Mutating a minibinder against a bacterial CYTH domain protein

The target was a CYTH domain-containing protein from the bacterial candidate phyla.

Its sequence, which may cover just one domain: MYNSKMFKKEVERRFLLKRGSLKNVKFTKETNIIQGYYYLKSLTGIEPFERIPSEYPFLKKEIVRIRVENMKDVYLTLKRGKGVERNEFEIKIDFNKKIYYFLKNDVKILKKVRKEFIINGFKALLDIYKERYKGVKIVEVEFKNKRDAKKFKPPKNFIEITDFTYLTNKSLYFNDEEKILKRIREIYANKN

The starting binder, a 63-residue miniprotein: EREAVVRLLRRRGLDELARVVAEAPDDDFNMVSHHAVNVAALGPERARRKAREVVRDYRELRA

Computed backbone of the complex, before any changes:
Amino acid sequence: MYNSKMFKKEVERRFLLKRGSLKNVKFTKETNIIQGYYYLKSLTGIEPFERIPSEYPFLKKEIVRIRVENMKDVYLTLKRGKGVERNEFEIKIDFNKKIYYFLKNDVKILKKVRKEFIINGFKALLDIYKERYKGVKIVEVEFKNKRDAKKFKPPKNFIEITDFTYLTNKSLYFNDEEKILKRIREIYANKN
Amino acid sequence: EREAVVRLLRRRGLDELARVVAEAPDDDFNMVSHHAVNVAALGPERARRKAREVVRDYRELRA
Repeated sequence: MYNSKMFKKEVERRFLLKRGSLKNVKFTKETNIIQGYYYLKSLTGIEPFERIPSEYPFLKKEIVRIRVENMKDVYLTLKRGKGVERNEFEIKIDFNKKIYYFLKNDVKILKKVRKEFIINGFKALLDIYKERYKGVKIVEVEFKNKRDAKKFKPPKNFIEITDFTYLTNKSLYFNDEEKILKRIREIYANKN
Repeated sequence: EREAVVRLLRRRGLDELARVVAEAPDDDFNMVSHHAVNVAALGPERARRKAREVVRDYRELRA
């Protein structure tokens, strides 16, 4: 049985960025990210993950995100919920080369550069995908509550995808790249 | 289980990766077999290139 206080509420809206760059934006932080999505049993034999099912039993049958930032910081994350408001469990895991090797050689792995900025007083994250989905740009805008999320007026070149479940990172990981890119091209074509 | 993965890889012409899977210690088997099965599902040319990378990186990990 898990304690609900281990989960943090996240309120965010997600946008597909139409081609071109953001104008007049100051990026304050840049992070290189590799990430994949796994059942914990797939991570058997990698030491930190051996203990996790006993420490956090609620994770045993969940698909968790494993992320390495800047070849140094490792996070295990579980998100629950859909749309603008989700609950997130996240723990930091000690880095070791076996974790990095596992992720690096995953043919499905997502690689992206994340650039942080402020838009209309809200923290925002520009994700620029590398290898898989190369050239796709997604903006995530973070809010303290749903009221602020409703008030946010995105620029015209932001295409709202908050409720597009097939464009979540989890879906990008598991789905065929060509299939997803076709849908993205259709989105761009329909936005005049 | 190990033997099935090794046979699959050999059928695909991925002999060096097959040897890595066959010889991997038990602690490494799930990881190496996960990579190997996913590599085997790629098209032949991509599978060969990726298999060489996996083998190289695994050997460096174990060095």

The site comprised two stretches of the target. One ran from Tyr38 through a short helix to a loop at Ile46. The other was a helix bearing aromatic Tyr101 and Phe102 among lysines, followed by a loop containing Val107. All structures and effects here were computed by prediction and comparison of models, and none was measured.

At the start, the binder's third helix set Met31, His34 and His35 against target Phe102, while its fourth laid Asp57, Tyr58 and Leu61 against target Tyr101. Each mutant was made from, and compared with, the best design so far, called the reference.

The first mutant, N30T+M31W+Y58W, had lower predicted affinity. Binder Trp31 reached target Ile46 but gave up methionine's contact with Tyr101, and binder positions 35 and 58 also left that ring. The bulky tryptophans may have fitted poorly around it. The starting design remained the reference.

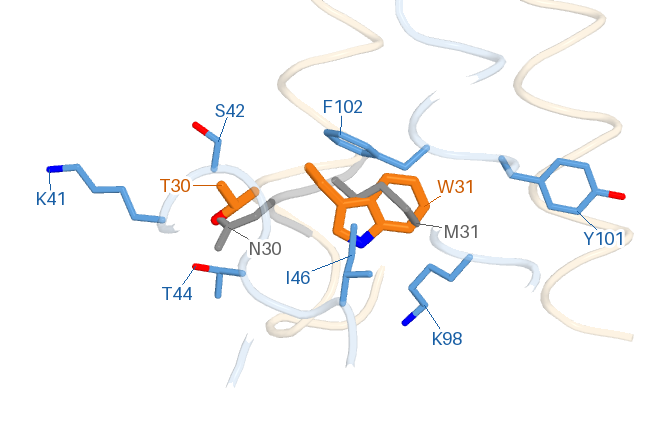
M31W and N30T near target Ile46, Lys98, Tyr101 and Phe102, with old side chains gray, new ones orange and target residues blue. In every panel, a dashed line is a polar contact in that particular model; only those that persist from model to model count as bonds in the text.

With A24M+H34F+H35N, the modelled interface improved. Binder His34 had touched only target Phe102, whereas Phe34 also met Tyr38 and Ser42, plausibly burying more surface by spanning both stretches. The smaller Asn35 kept a hydrogen bond to the target's Phe102 backbone but let go of Tyr101. Binder loop position 24 made no lasting contact in either form. All three mutations were carried forward.

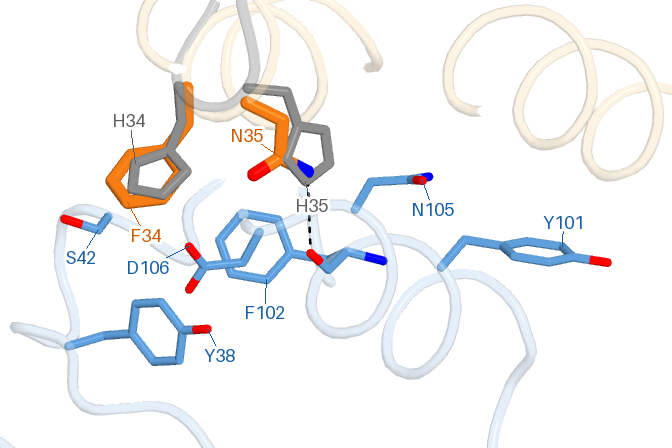
H35N and H34F beside target Tyr38, Ser42, Tyr101, Phe102 and Asn105.

F34L+E53R+E60D was predicted to be harmful. Binder Leu34 only grazed target Tyr38, losing the ring's contacts with Ser42 and Phe102. In the binder's fourth helix, Asp60 lacked the hydrogen bond that Glu60 had made to target Tyr101. Both replacements may simply have been too short.

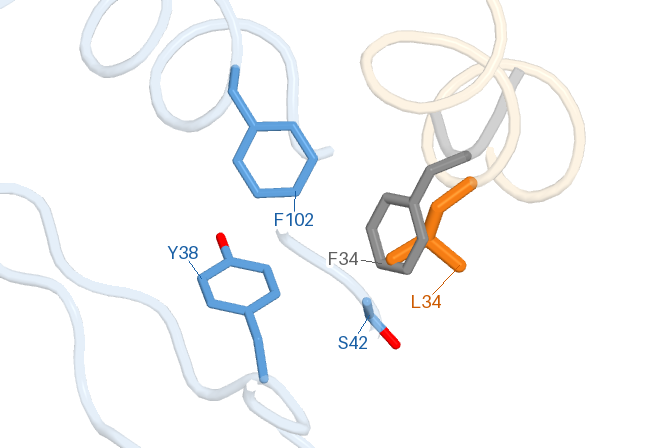
F34L facing target Tyr38, Ser42 and Phe102.

F34H+N35L+V54I was predicted to be harmless, with no clear gain. Binder His34 kept phenylalanine's partners and added a hydrogen bond to target Ser42, suggesting that either ring could serve. Leu35 lay against target Tyr101 and Phe102 but lost asparagine's hydrogen bond, while the backbone of binder Ile54 gained one to Tyr101. Gains and losses apparently balanced, and the reference was kept.

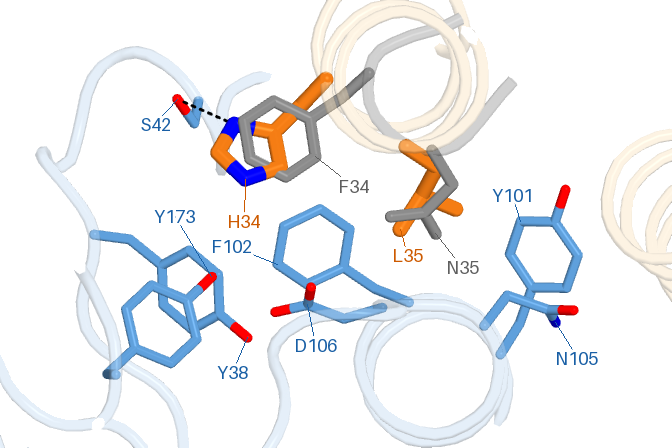
F34H and N35L among target Tyr38, Ser42, Tyr101, Phe102 and Asn105.

Predicted affinity was much lower for N30D+N35Q+L42I. Binder Asp30 moved against target Thr44, Gln35 preserved the bond to the target's Phe102 backbone, and Ile42 still touched target Val107. Binder Met31 did slip off Phe102, but these modest shifts do not readily explain so large a drop.

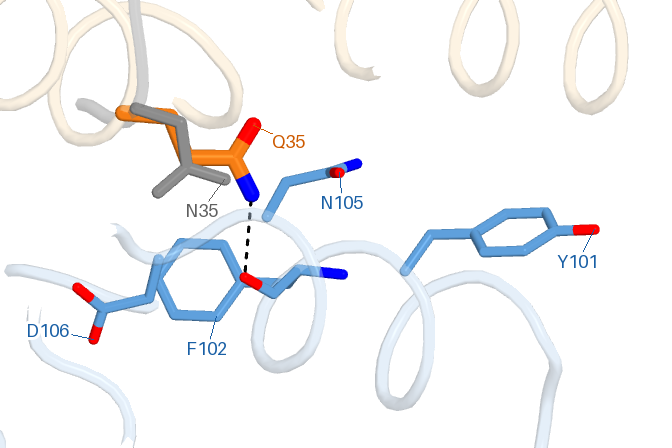
N35Q next to target Tyr101, Phe102, Asn105 and Asp106.

With M31Y+F34A+K50Y, the modelled interface deteriorated sharply. Binder Ala34 reached none of the ring's former partners, and Tyr31 lost target Phe102, probably leaving that hydrophobic side chain poorly covered. Binder Tyr50 touched target Val107 but forfeited lysine's hydrogen bond to the backbone of target Lys104.

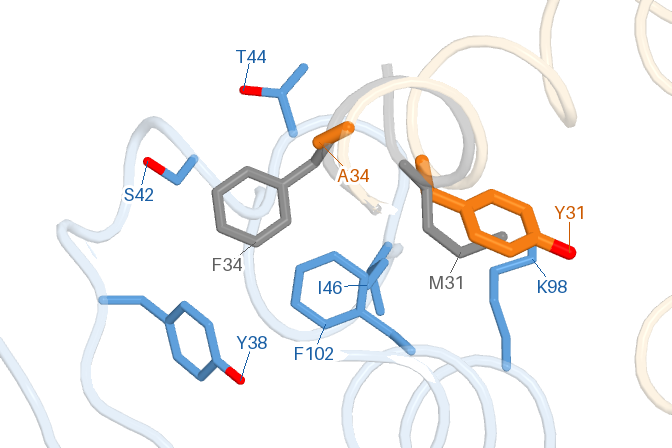
M31Y and F34A with target Tyr38, Ser42, Ile46, Lys98 and Phe102.

R19D+M31I+V54L gave higher predicted affinity. Binder Ile31 left target Lys98, kept Ile46 and Phe102, and settled against Leu43, Thr44 and Gly45. Its compact, branched shape seems to suit this turn of the target, although its effect was not isolated. Binder Leu54 touched target Asn105 as valine had, and position 19, in the second helix, stayed out of the interface. This mutant became the reference.

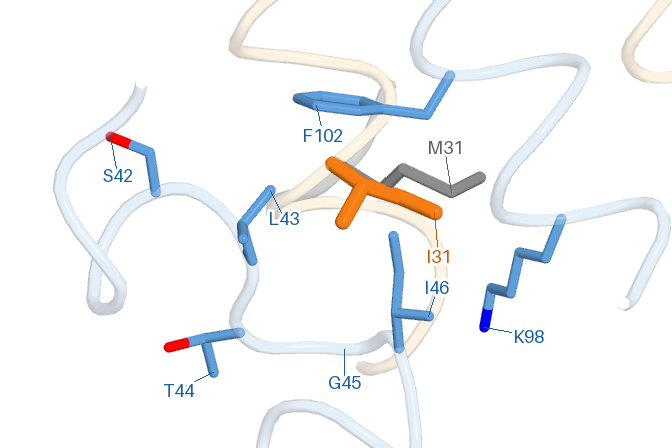
M31I beside target Leu43, Thr44, Gly45, Ile46 and Phe102.

D27N+L42M+L61P was predicted to be very harmful, and the binder could not be placed reliably. Its Leu61 had rested on target Lys97, Lys98 and Tyr101. Proline would offer less reach and could distort the fourth helix, though the other mutations may have contributed.

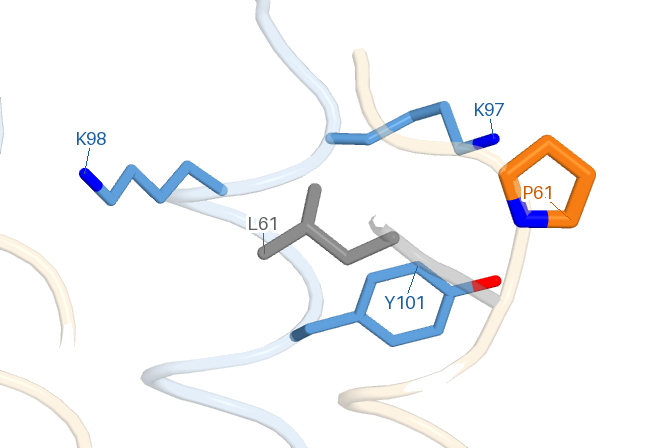
L61P laid onto the earlier design's pose, near target Lys97, Lys98 and Tyr101.

For N30Y+I31L+L61D, predicted affinity was far lower. Binder Tyr30 traded a hydrogen bond to the target's Thr44 backbone for contact with Ser42. Binder Leu31, though an isomer of isoleucine, missed target Leu43 and Thr44. Asp61 retained only target Tyr101, hinting that the nearby lysines were more useful as nonpolar stems than as charges.

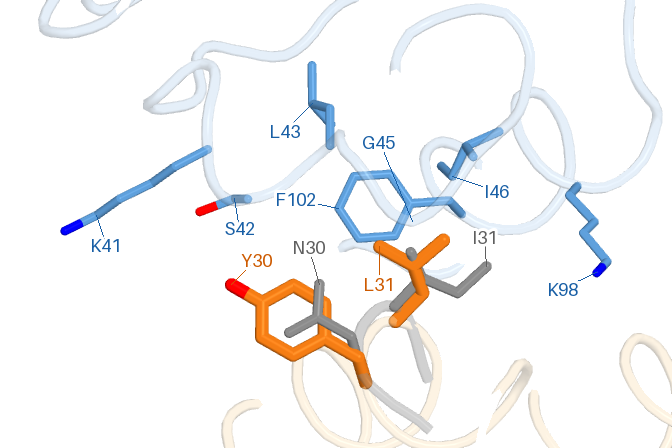
I31L and N30Y near target Ser42, Leu43, Gly45, Ile46 and Phe102.

F34M+V39E+D57N made the modelled interface deteriorate greatly. Binder Asn57 still hydrogen-bonded to target Asn105 but, being neutral, lost aspartate's salt bridge to Lys104. Binder Met34 no longer touched target Ser42. Added packing around target Tyr101 evidently did not compensate.

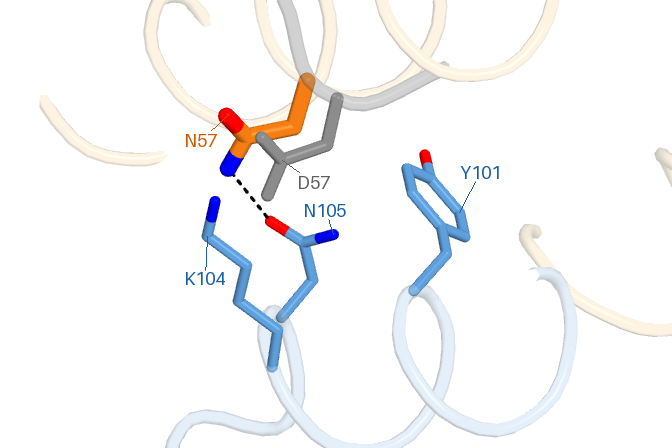
D57N facing target Tyr101, Lys104 and Asn105.

The mutant D27V+V39T+L42H had much lower predicted affinity and no trustworthy bound arrangement. In the reference, binder Leu42 had leaned on target Val107, with binder Val39 just brushing it. More polar side chains may suit that hydrophobic spot badly, but there were no reliable new contacts to check.

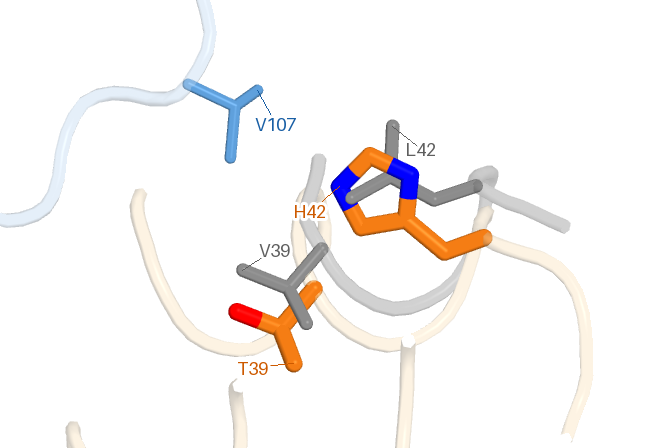
L42H and V39T around target Val107.

L42Y+D57L+E60W was predicted to be severely harmful, leaving the binder's position uncertain. Leucine could not reproduce the bonds from binder Asp57 to target Lys104 and Asn105, and tryptophan replaced the glutamate that had bonded to target Tyr101. Removing these polar links is a plausible cause.

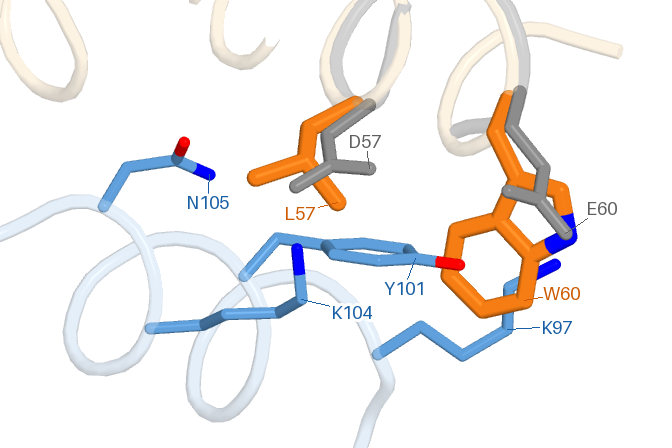
D57L and E60W laid onto the earlier design's pose, by target Lys97, Tyr101, Lys104 and Asn105.

With F34M+V39N+L54H, predicted affinity was lower. Binder Met34 again missed target Ser42. Binder His54 gained a hydrogen bond to target Tyr101, but Glu60 lost its own to that residue, and binder Asn30 released the target's Thr44 backbone. The new bond apparently did not cover those losses.

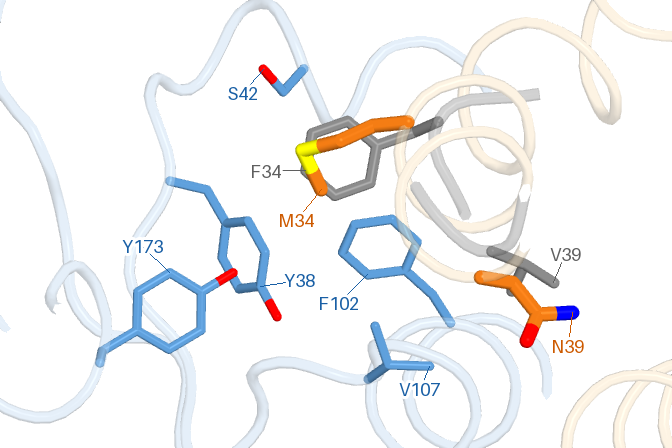
F34M and V39N with target Tyr38, Ser42, Phe102 and Val107.

Under V32L+F34H+L54F, the modelled interface deteriorated badly. Binder Leu32 newly reached target Phe102, and Phe54 stayed on target Asn105, but His34 had no stable partner and Asn30 lost its bond to target Thr44. Since histidine had fitted at position 34 earlier, its fit probably depends on the surrounding residues.

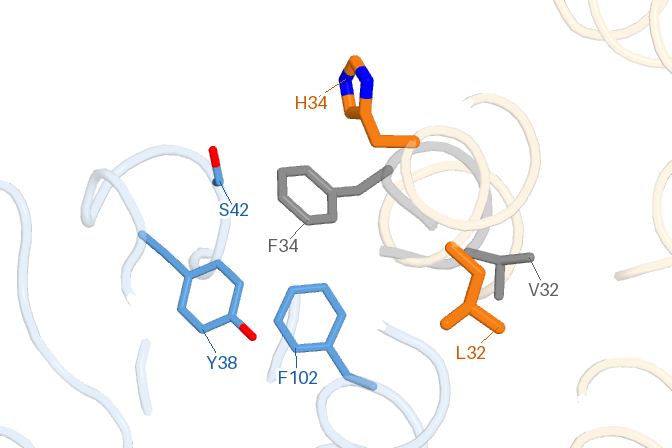
F34H and V32L near target Tyr38, Ser42 and Phe102.

D28A+N30H+L54F was predicted to be highly harmful and yielded no dependable placement. Alanine removed the charge that had paired binder Asp28 with target Lys98, while histidine replaced the asparagine bonded to target Thr44. Either might have loosened the third helix, and bulky Phe54 could also share the blame.

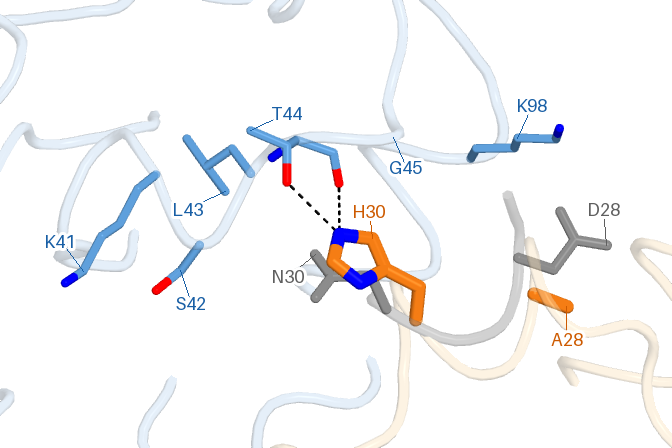
N30H and D28A beside target Lys41, Thr44, Gly45 and Lys98.

E53L+L54N+D57T left predicted affinity far lower, with the binding arrangement unresolved. Binder Thr57 lacked the charge to pair with target Lys104, and Asn54 put a polar group where leucine had packed on target Asn105. The missing charge is a likely contributor, as every mutant replacing Asp57 fared very poorly, though each carried other mutations.

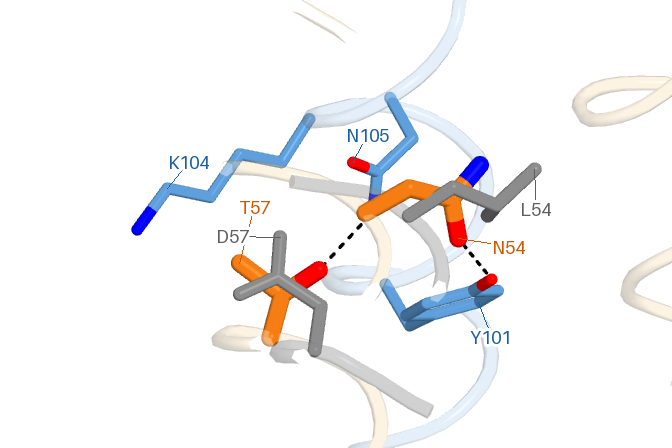
D57T and L54N opposite target Tyr101, Lys104 and Asn105.

The best design overall combined A24M+H34F+H35N with R19D+M31I+V54L. Its predicted affinity was far higher than that of the starting binder, and its interface was modelled with confidence.

Its sequence: EREAVVRLLRRRGLDELADVVAEMPDDDFNIVSFNAVNVAALGPERARRKARELVRDYRELRA

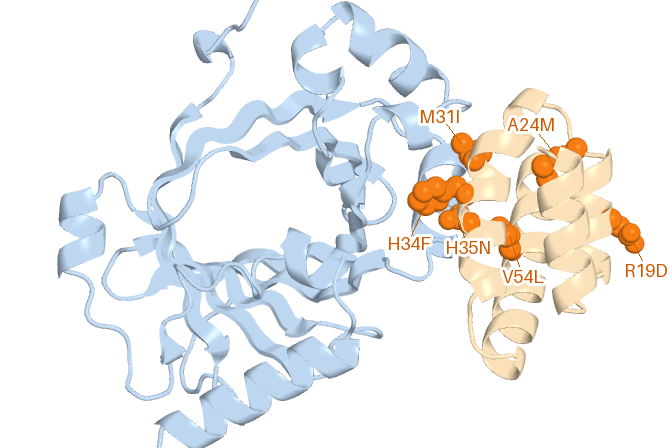
The whole final complex, with the target pale blue, the binder pale orange and side chains that differ from the start as orange spheres.

Because mutations always came in groups, the lessons for single positions are inferences. The predictions favored a hydrophobic center around target Phe102, with a branched isoleucine at binder position 31 fitting the target's Leu43 to Ile46 turn, and an aromatic ring at 34 reaching target Tyr38 and Ser42. Leucines at binder positions 42, 54 and 61 extended the packing to target Val107, Asn105 and Tyr101, respectively.

Around that center, the models favored acidic side chains at binder positions 28 and 57, facing target Lys98 and Lys104, and a glutamate at 60 long enough to reach target Tyr101. Asparagines at binder positions 30 and 35 supplied hydrogen bonds to the target's backbone. The predictions argued against losing the ring at 34, placing large aromatics at 31, removing those acidic charges, or putting proline or aspartate at 61.